# Fitting a nanobody to a helix-turn-helix protein

A phenylalanine projects from a helix of the target, a helix-turn-helix domain-containing protein from Hyphomonadaceae. Beside its greasy ring runs a short glycine-leucine-serine loop that offers backbone and hydroxyl groups for hydrogen bonding. Our binder is a nanobody modelled against this patch. Every structure and every effect on binding here comes from computation, not experiment.

Target sequence: MTLDQSVRQTVREEVQRILAELLPKQDNEYLTTQQVAELTGLSVSFFEVGRSMSAPNQPPHMKVGRRVLYKRADVEAWLEDRRRG

Starting nanobody: QVQLVESGGGLVQAGGSLRLSCAASGSDLTIKSMGWYRQAPGKQRELVAVINFLGFIWYADSVEGRSTISSDNAKNTVYLQLSSLKPEDTAVYYCNAVLLVDEVTGDLEEYWGQGTQVTVSS

Folding the sequences together gives this model.
């Protein structure tokens, strides 16, 4: 990882933190990509690459400025629809 | 230290099959998901298949119907069986794993293998 790539990653994380603080205090209603990864056990890369290639069978998302958010209910419904076991 | 070791790549004729394996090694691993990505020359990396600890399975359209992902949790190993191989499947295939690294915070970390070359000749 180059220094430039590391700086871009850090800036991205800081913007996500600021947006999370500006959104309404219903903590479980809207999730960042990292929070979705934690909820599902899937990687941030799964969701980021899936969006980049417009992959099918991804949870719905919304854009707020340059950032991507998910409704928790949509992610949980997506997981339940594909759960095995 | 966590290492992902891929195997099973190589040169195969179109219409053939391959089975890729990836084993995660290290102490006290709590794996939440494993999967496969690939990258062909001059293209961006793409998802191929993913399996998580709850049995969720995901396939890219390009391999749906001719691939099977499975896991052996006792061995911390994920497998990808590809059949009806096409020249466009030629790529470096990368194993990916997501581990729980802090049970208190719920923090996850993502790990990558070094990649294994798959070449499909016409």
């Amino acid at each position: 990882m180059t220094l430039d790539q590391s700086v871009r990653q850090t800036v991205r994380e800081e913007v996500q933190r600021i947006l999370a603080e500006l959104l309404p205090k219903q903590d479980n209603e809207y999730l960042t990509t990292q929070q979705v990864a934690e909820l599902t056990g899937l990687s941030v890369s799964f969701f980021e690459v899936g969006r980049s290639m417009s992959a099918p069978n991804q949870p719905p998302h919304m854009k707020v400025g340059r950032r991507v958010l998910y409704k928790r209910a949509d992610v949980e419904a997506w997981l339940e629809d594909r759960r095995r076991g | 230290q966590v290492q992902l070791v891929e195997s099973g790549g190589g040169l195969v004729q179109a219409g053939g099959s391959l089975r890729l394996s990836c084993a995660a090694s290290g102490s006290d691993l709590t794996i939440k998901s494993m999967g496969w990505y690939r990258q062909a020359p001059g293209k961006q990396r793409e998802l191929v298949a993913v399996i998580n600890f709850l049995g969720f399975i995901w396939y890219a359209d390009s391999v749906e119907g001719r691939s099977t992902i499975s896991s052996d949790n006792a061995k911390n190993t994920v497998y990808l069986q590809l059949s009806s191989l096409k020249p466009e499947d030629t790529a470096v295939y990368y194993c990916n794993a997501v581990l729980l690294v802090d049970e208190v915070t719920g923090d996850l970390e993502e790990y990558w293998g070094q990649g294994t070359q798959v070449t499909v000749s016409s």

Numbering is sequential along each chain, not an antibody scheme. Residues belong to the binder unless marked as the target's.

## CDR3 and CDR2 around the target loop

The first variant, V104R, replaces a CDR3 valine that makes no lasting contact with the target. In predicted binding, V104R versus the starting design is a tie. The arginine finds no partner either, which probably explains the tie, and valine stays.

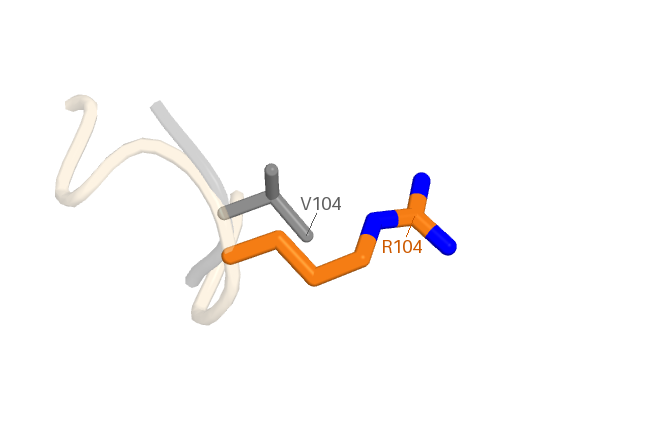
V104R, with the old side chain gray and the new one orange; target residues, blue in these close-ups, are too distant to appear. Here and below, any dashes link polar atoms that lie close in one sampled model; some don't hold up in repeat predictions, and the text doesn't count them.

V50F/N96R/E110D alters V50, which rests against target F46, N96, which grazes target S43, and E110, which hydrogen-bonds to target S43 and S45. Given these replacements, the variant is expected to fall far short of the starting design in binding. No reliable pose emerges. Added bulk or the shorter reach of aspartate could be responsible.

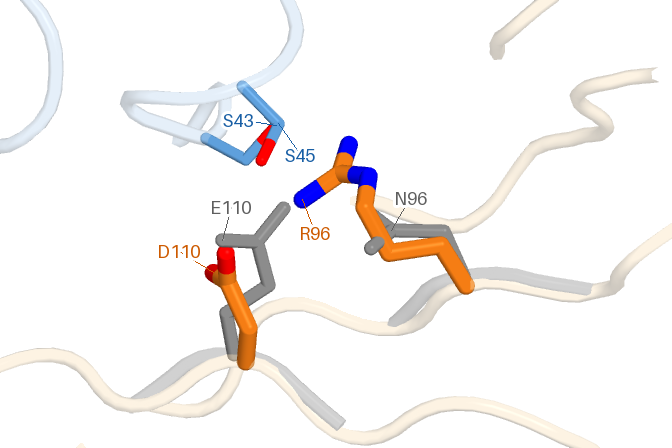
E110D and N96R near target S43 and S45, overlaid on the earlier pose.

In K32H/N52S/F56W, the original K32 touches target G41, N52 hydrogen-bonds to the target T40 backbone, and F56 nestles among target L42, F46, W78 and R82. This trio weakens predicted binding. The placement becomes uncertain, so a poor fit for the larger tryptophan is only one possibility.

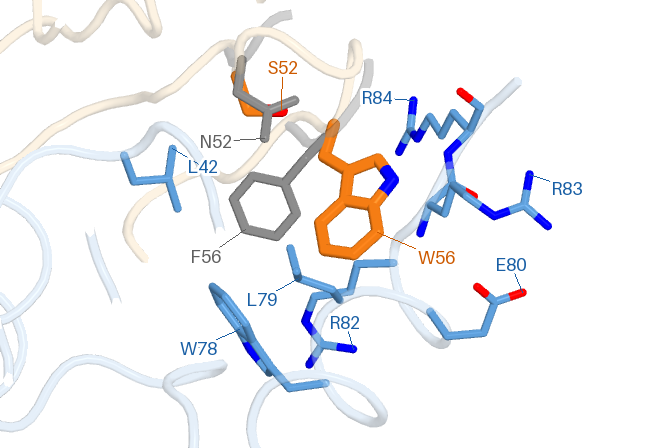
F56W and N52S near target L42, W78 and R82, overlaid on the earlier pose.

F53P/V98I/E110H changes F53, which skims target T40 and G41, V98, which lies against target S43, and the serine-binding E110. With these, the modelled hold loosens sharply, and no dependable arrangement is found. Proline may distort CDR2, or histidine may fail to reproduce glutamate's hydrogen bonds.

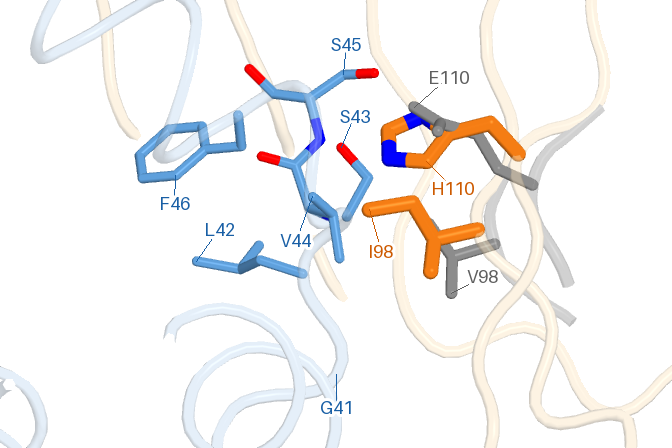
E110H and V98I near target S43 and S45, overlaid on the earlier pose.

V50M/N52I/G55Y replaces the valine on target F46, the asparagine bonded to target T40, and a glycine with no stable contact. Against the starting design, it likely loses on predicted binding by a wide margin. Its contacts are unresolved, though isoleucine cannot make a side-chain hydrogen bond, and CDR2 may need glycine's flexibility.

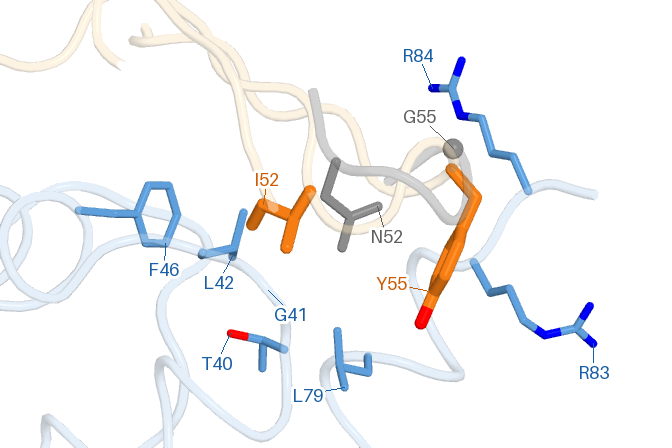
N52I and G55Y near target T40, L42 and R83, overlaid on the earlier pose.

E110N changes only the glutamate that bonds to target S43 and S45. Put simply, it is predicted to make the binder stick less tightly. The pose is uncertain, but a long side chain ending in a carboxylate plausibly suits those serines better than a short, neutral amide.

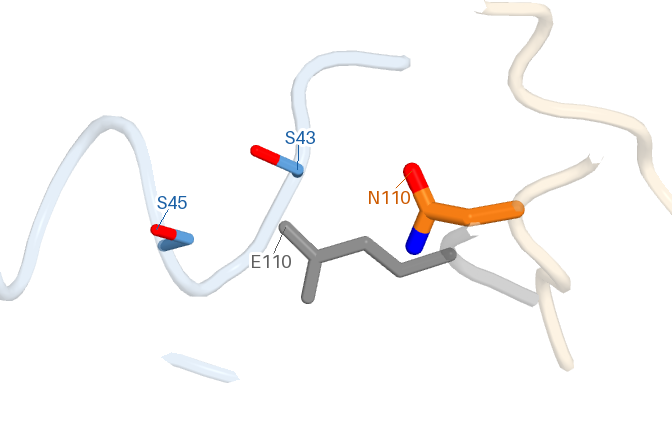
E110N beside target S43 and S45.

## CDR1, the aromatic patch and the rim

S33W replaces a CDR1 serine that hydrogen-bonds to the target G41 backbone and sits against target L42. In computed binding, S33W versus the starting design gives a large advantage to the starting design. The variant has no convincing placement. Tryptophan removes the hydroxyl and probably cannot fit so close to the loop.

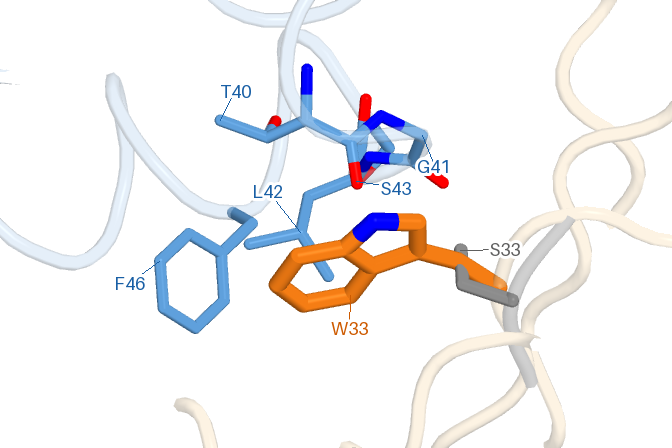
S33W near target G41 and L42, overlaid on the earlier pose.

In V50F/W58M/L108R, both V50 and W58 start out against target F46. W58 also touches target A55 and bonds to the backbone of target P56 and N57, while L108 leans on target E38. Given these replacements, the variant is expected to bind far less well than the starting design. Its geometry is unsettled, though disrupted packing around target F46 is a reasonable guess.

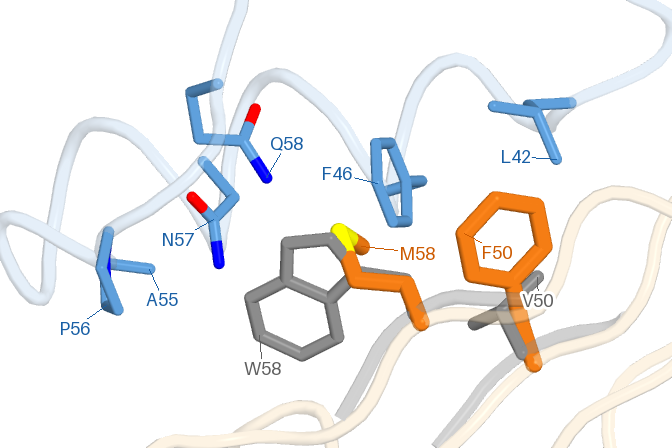
W58M and V50F near target F46, P56 and N57, overlaid on the earlier pose.

L54F/L108A/E110F changes a CDR2 leucine with no regular partner, the leucine on target E38, and the glutamate at the target serines. The combination greatly weakens predicted binding and leaves no trustworthy pose. Phenylalanine cannot supply E110's hydrogen bonds, although the other replacements may contribute.

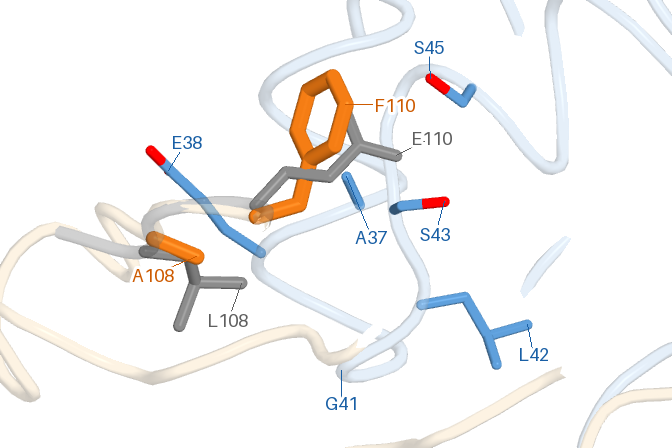
E110F and L108A near target E38, S43 and S45, overlaid on the earlier pose.

K32W/L54Q/L108Y puts rings at the positions touching target G41 and E38, and glutamine at the unengaged L54. With these, the computed hold loosens greatly. The new contacts cannot be established, but the rings might crowd this edge of the site.

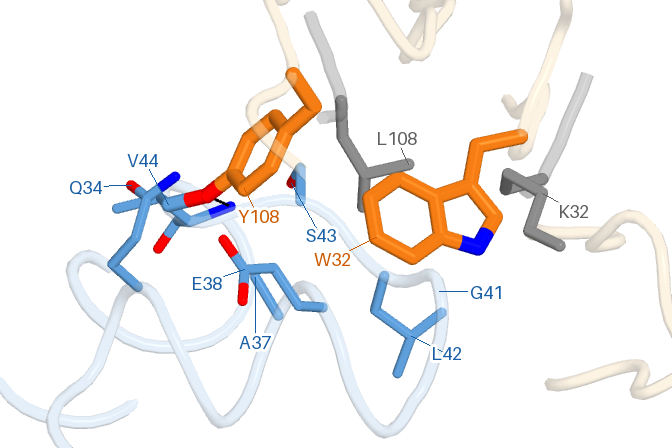
L108Y and K32W near target A37, E38 and G41.

L108N swaps the leucine on target E38 for a polar residue of similar size. Against the starting design, it likely wins on predicted binding, and it becomes the best design so far. N108 only brushes target A37, E38 and G41, so contacts do not explain the gain. An amide may simply be more comfortable than a hydrocarbon beside a charged glutamate.

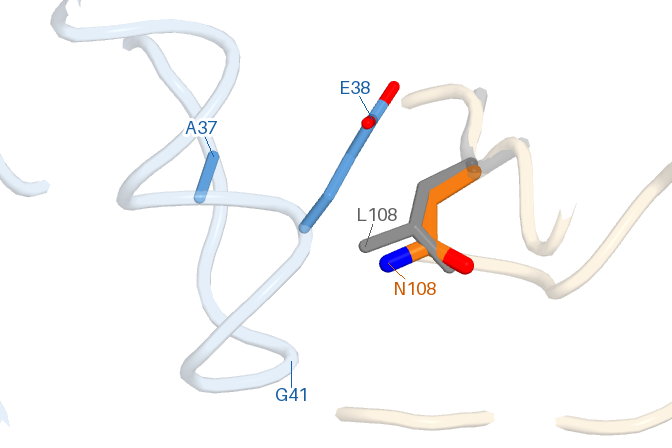
L108N near target A37, E38 and G41, with the old binder overlaid on the new pose.

## The flanking helices and the loop between the CDRs

I57R/N96G/N108E alters I57, whose backbone bonds to target R82, N96, at the fringe of target S43, and the new asparagine near target E38. Put simply, the binder is predicted to stick far less tightly than the best design so far. No clear pose results. Repulsion between E108 and target E38 is one possible cause.

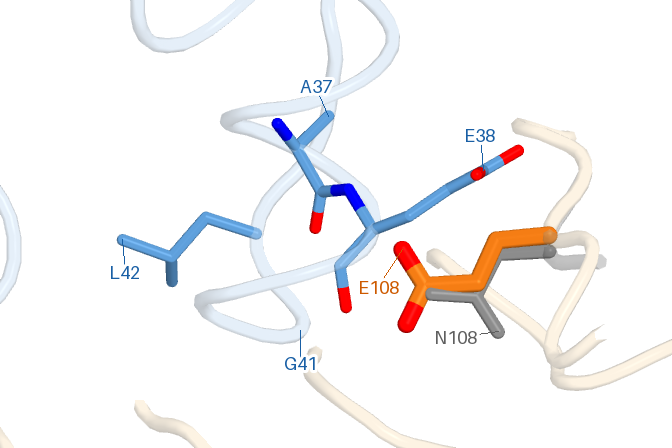
N108E near target A37 and E38, overlaid on the earlier pose.

L54R/I57T/V98A replaces L54, now grazing target R83, I57, with its backbone bond to target R82, and V98, against target S43. In predicted binding versus the best design so far, the advantage goes to the variant, and all three replacements carry forward.

R54 has no persistent contact, T57 only skims target R82, and A98 still meets target S43. Elsewhere, N96 gains a hydrogen bond to target S43 as E110 stops packing against that serine. N108 now bonds through its own backbone to target Q34, and also to the target A37 backbone. The smaller alanine may let CDR3 settle better, but no variant isolates it.

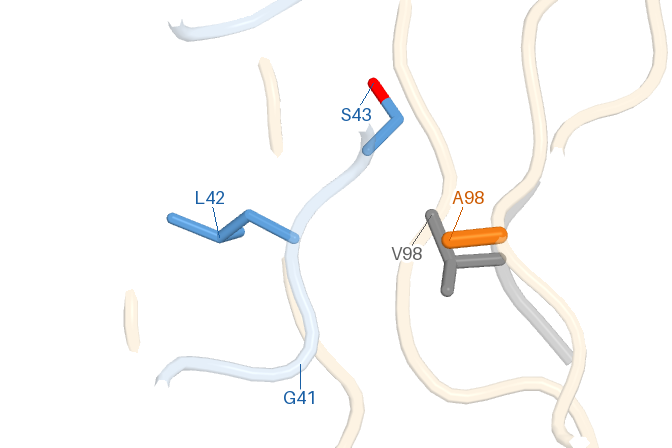
V98A beside target G41, L42 and S43.

S33T/F56M/W58T changes the serine bonded to target G41 and two aromatic residues that press on target F46. Given these replacements, the variant is expected to fall far short of the best design so far in binding.

The binder shifts. T33 keeps serine's contacts, but M56 lies against only target R82 and R83. T58 still touches target F46 and bonds to target R82, while giving up the backbone bonds to target P56 and N57. The bonds from Y37 to target S43 and from N52 to target T40 also disappear. Losing the broad aromatic surfaces seems the likeliest cause.

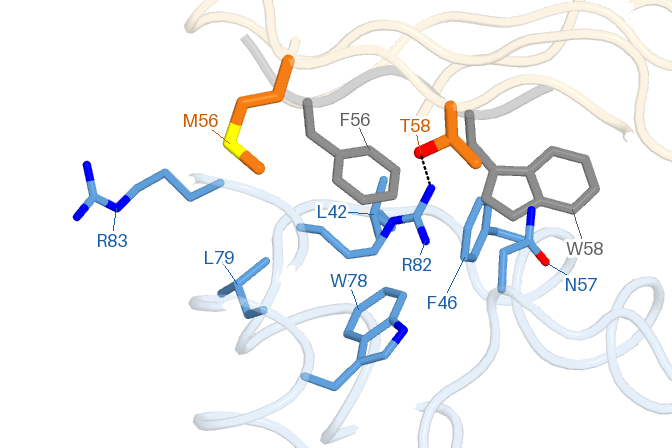
W58T and F56M among target F46, N57, W78 and R82.

N52D/V104S/D107K replaces the asparagine bonded to target T40, the contact-free V104, and an aspartate lying against the similarly charged target E38. This set strengthens predicted binding and joins the best design so far.

D52 loses the hydrogen bond and just brushes target L42, S104 stays free, and K107 lightly touches target E38. L47 also loses contact with target V49 and M53. Relief of charge repulsion at position 107 may outweigh these losses, though that replacement is not tested alone.

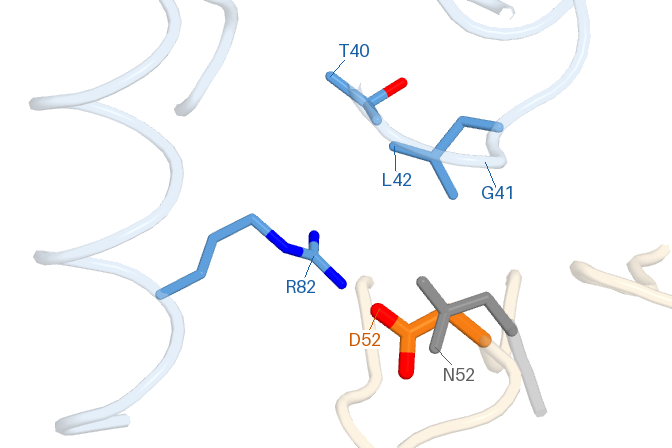
N52D near target T40, G41 and L42.

K32N/V50I/T57W changes residues that touch target G41, target F46 and, faintly, target R82. With these, the modelled hold loosens greatly relative to the best design so far. N32 and I50 keep their partners, and W57 grazes target G85. W58 and A98 pick up target L42, but W58 loses target A55 and its bonds to target P56 and N57. Bulkier neighbours may be nudging this tryptophan out of position.

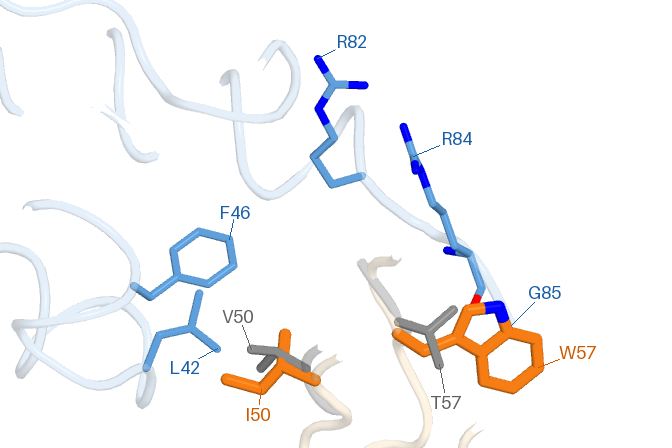
V50I and T57W near target F46, R82 and G85.

S33A removes just the hydroxyl from the serine that bonds to target G41 and touches target L42. Against the best design so far, it likely loses heavily on predicted binding, and no reliable pose remains. Since both alanine and tryptophan fare badly here, while threonine retains the contacts, the hydrogen bond itself probably matters.

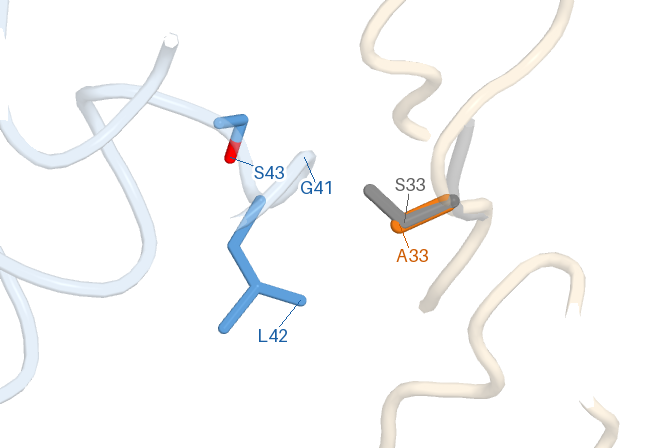
S33A near target G41 and L42, overlaid on the earlier pose.

## The whole interface

The best design overall carries N52D/L54R/I57T/V98A/V104S/D107K/L108N. It is predicted to bind far better than the start, with moderate confidence in the modelled interface.

Final nanobody: QVQLVESGGGLVQAGGSLRLSCAASGSDLTIKSMGWYRQAPGKQRELVAVIDFRGFTWYADSVEGRSTISSDNAKNTVYLQLSSLKPEDTAVYYCNAALLVDESTGKNEEYWGQGTQVTVSS

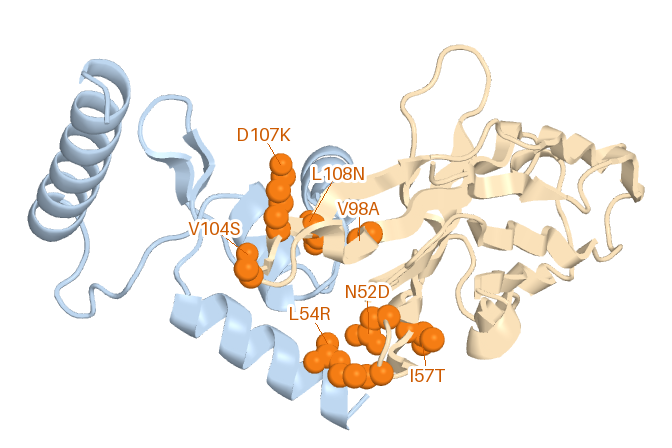
The final complex, with the target pale blue, the binder pale orange and side chains that differ from the start as orange spheres.

Along the target's G41 to S45 stretch, the predictions favor well-placed polar side chains: a small hydroxyl at binder position 33 for the target G41 backbone, N96 and Y37 for target S43, and glutamate at 110 for target S45. Single replacements support S33 and E110 most directly.

Around target F46, they favor the existing hydrophobic cluster of L47, V50 and W58, with the tryptophan also bonding to the target P56 and N57 backbone. F56 is retained too, though it ends up against target R83. The evidence for this region comes only from contacts and combined replacements.

Near target E38, the predictions favor a neutral amide at 108 and, less certainly, lysine over aspartate at 107. Alanine at 98 belongs to a favorable set, but so does R54, which ends up near the like-charged target R83 and may merely be a passenger. The predictions argue against removing the hydroxyl at 33 or replacing E110, and more tentatively against enlarging V50, giving up the aromatics at 56 and 58, or placing negative charge beside target E38.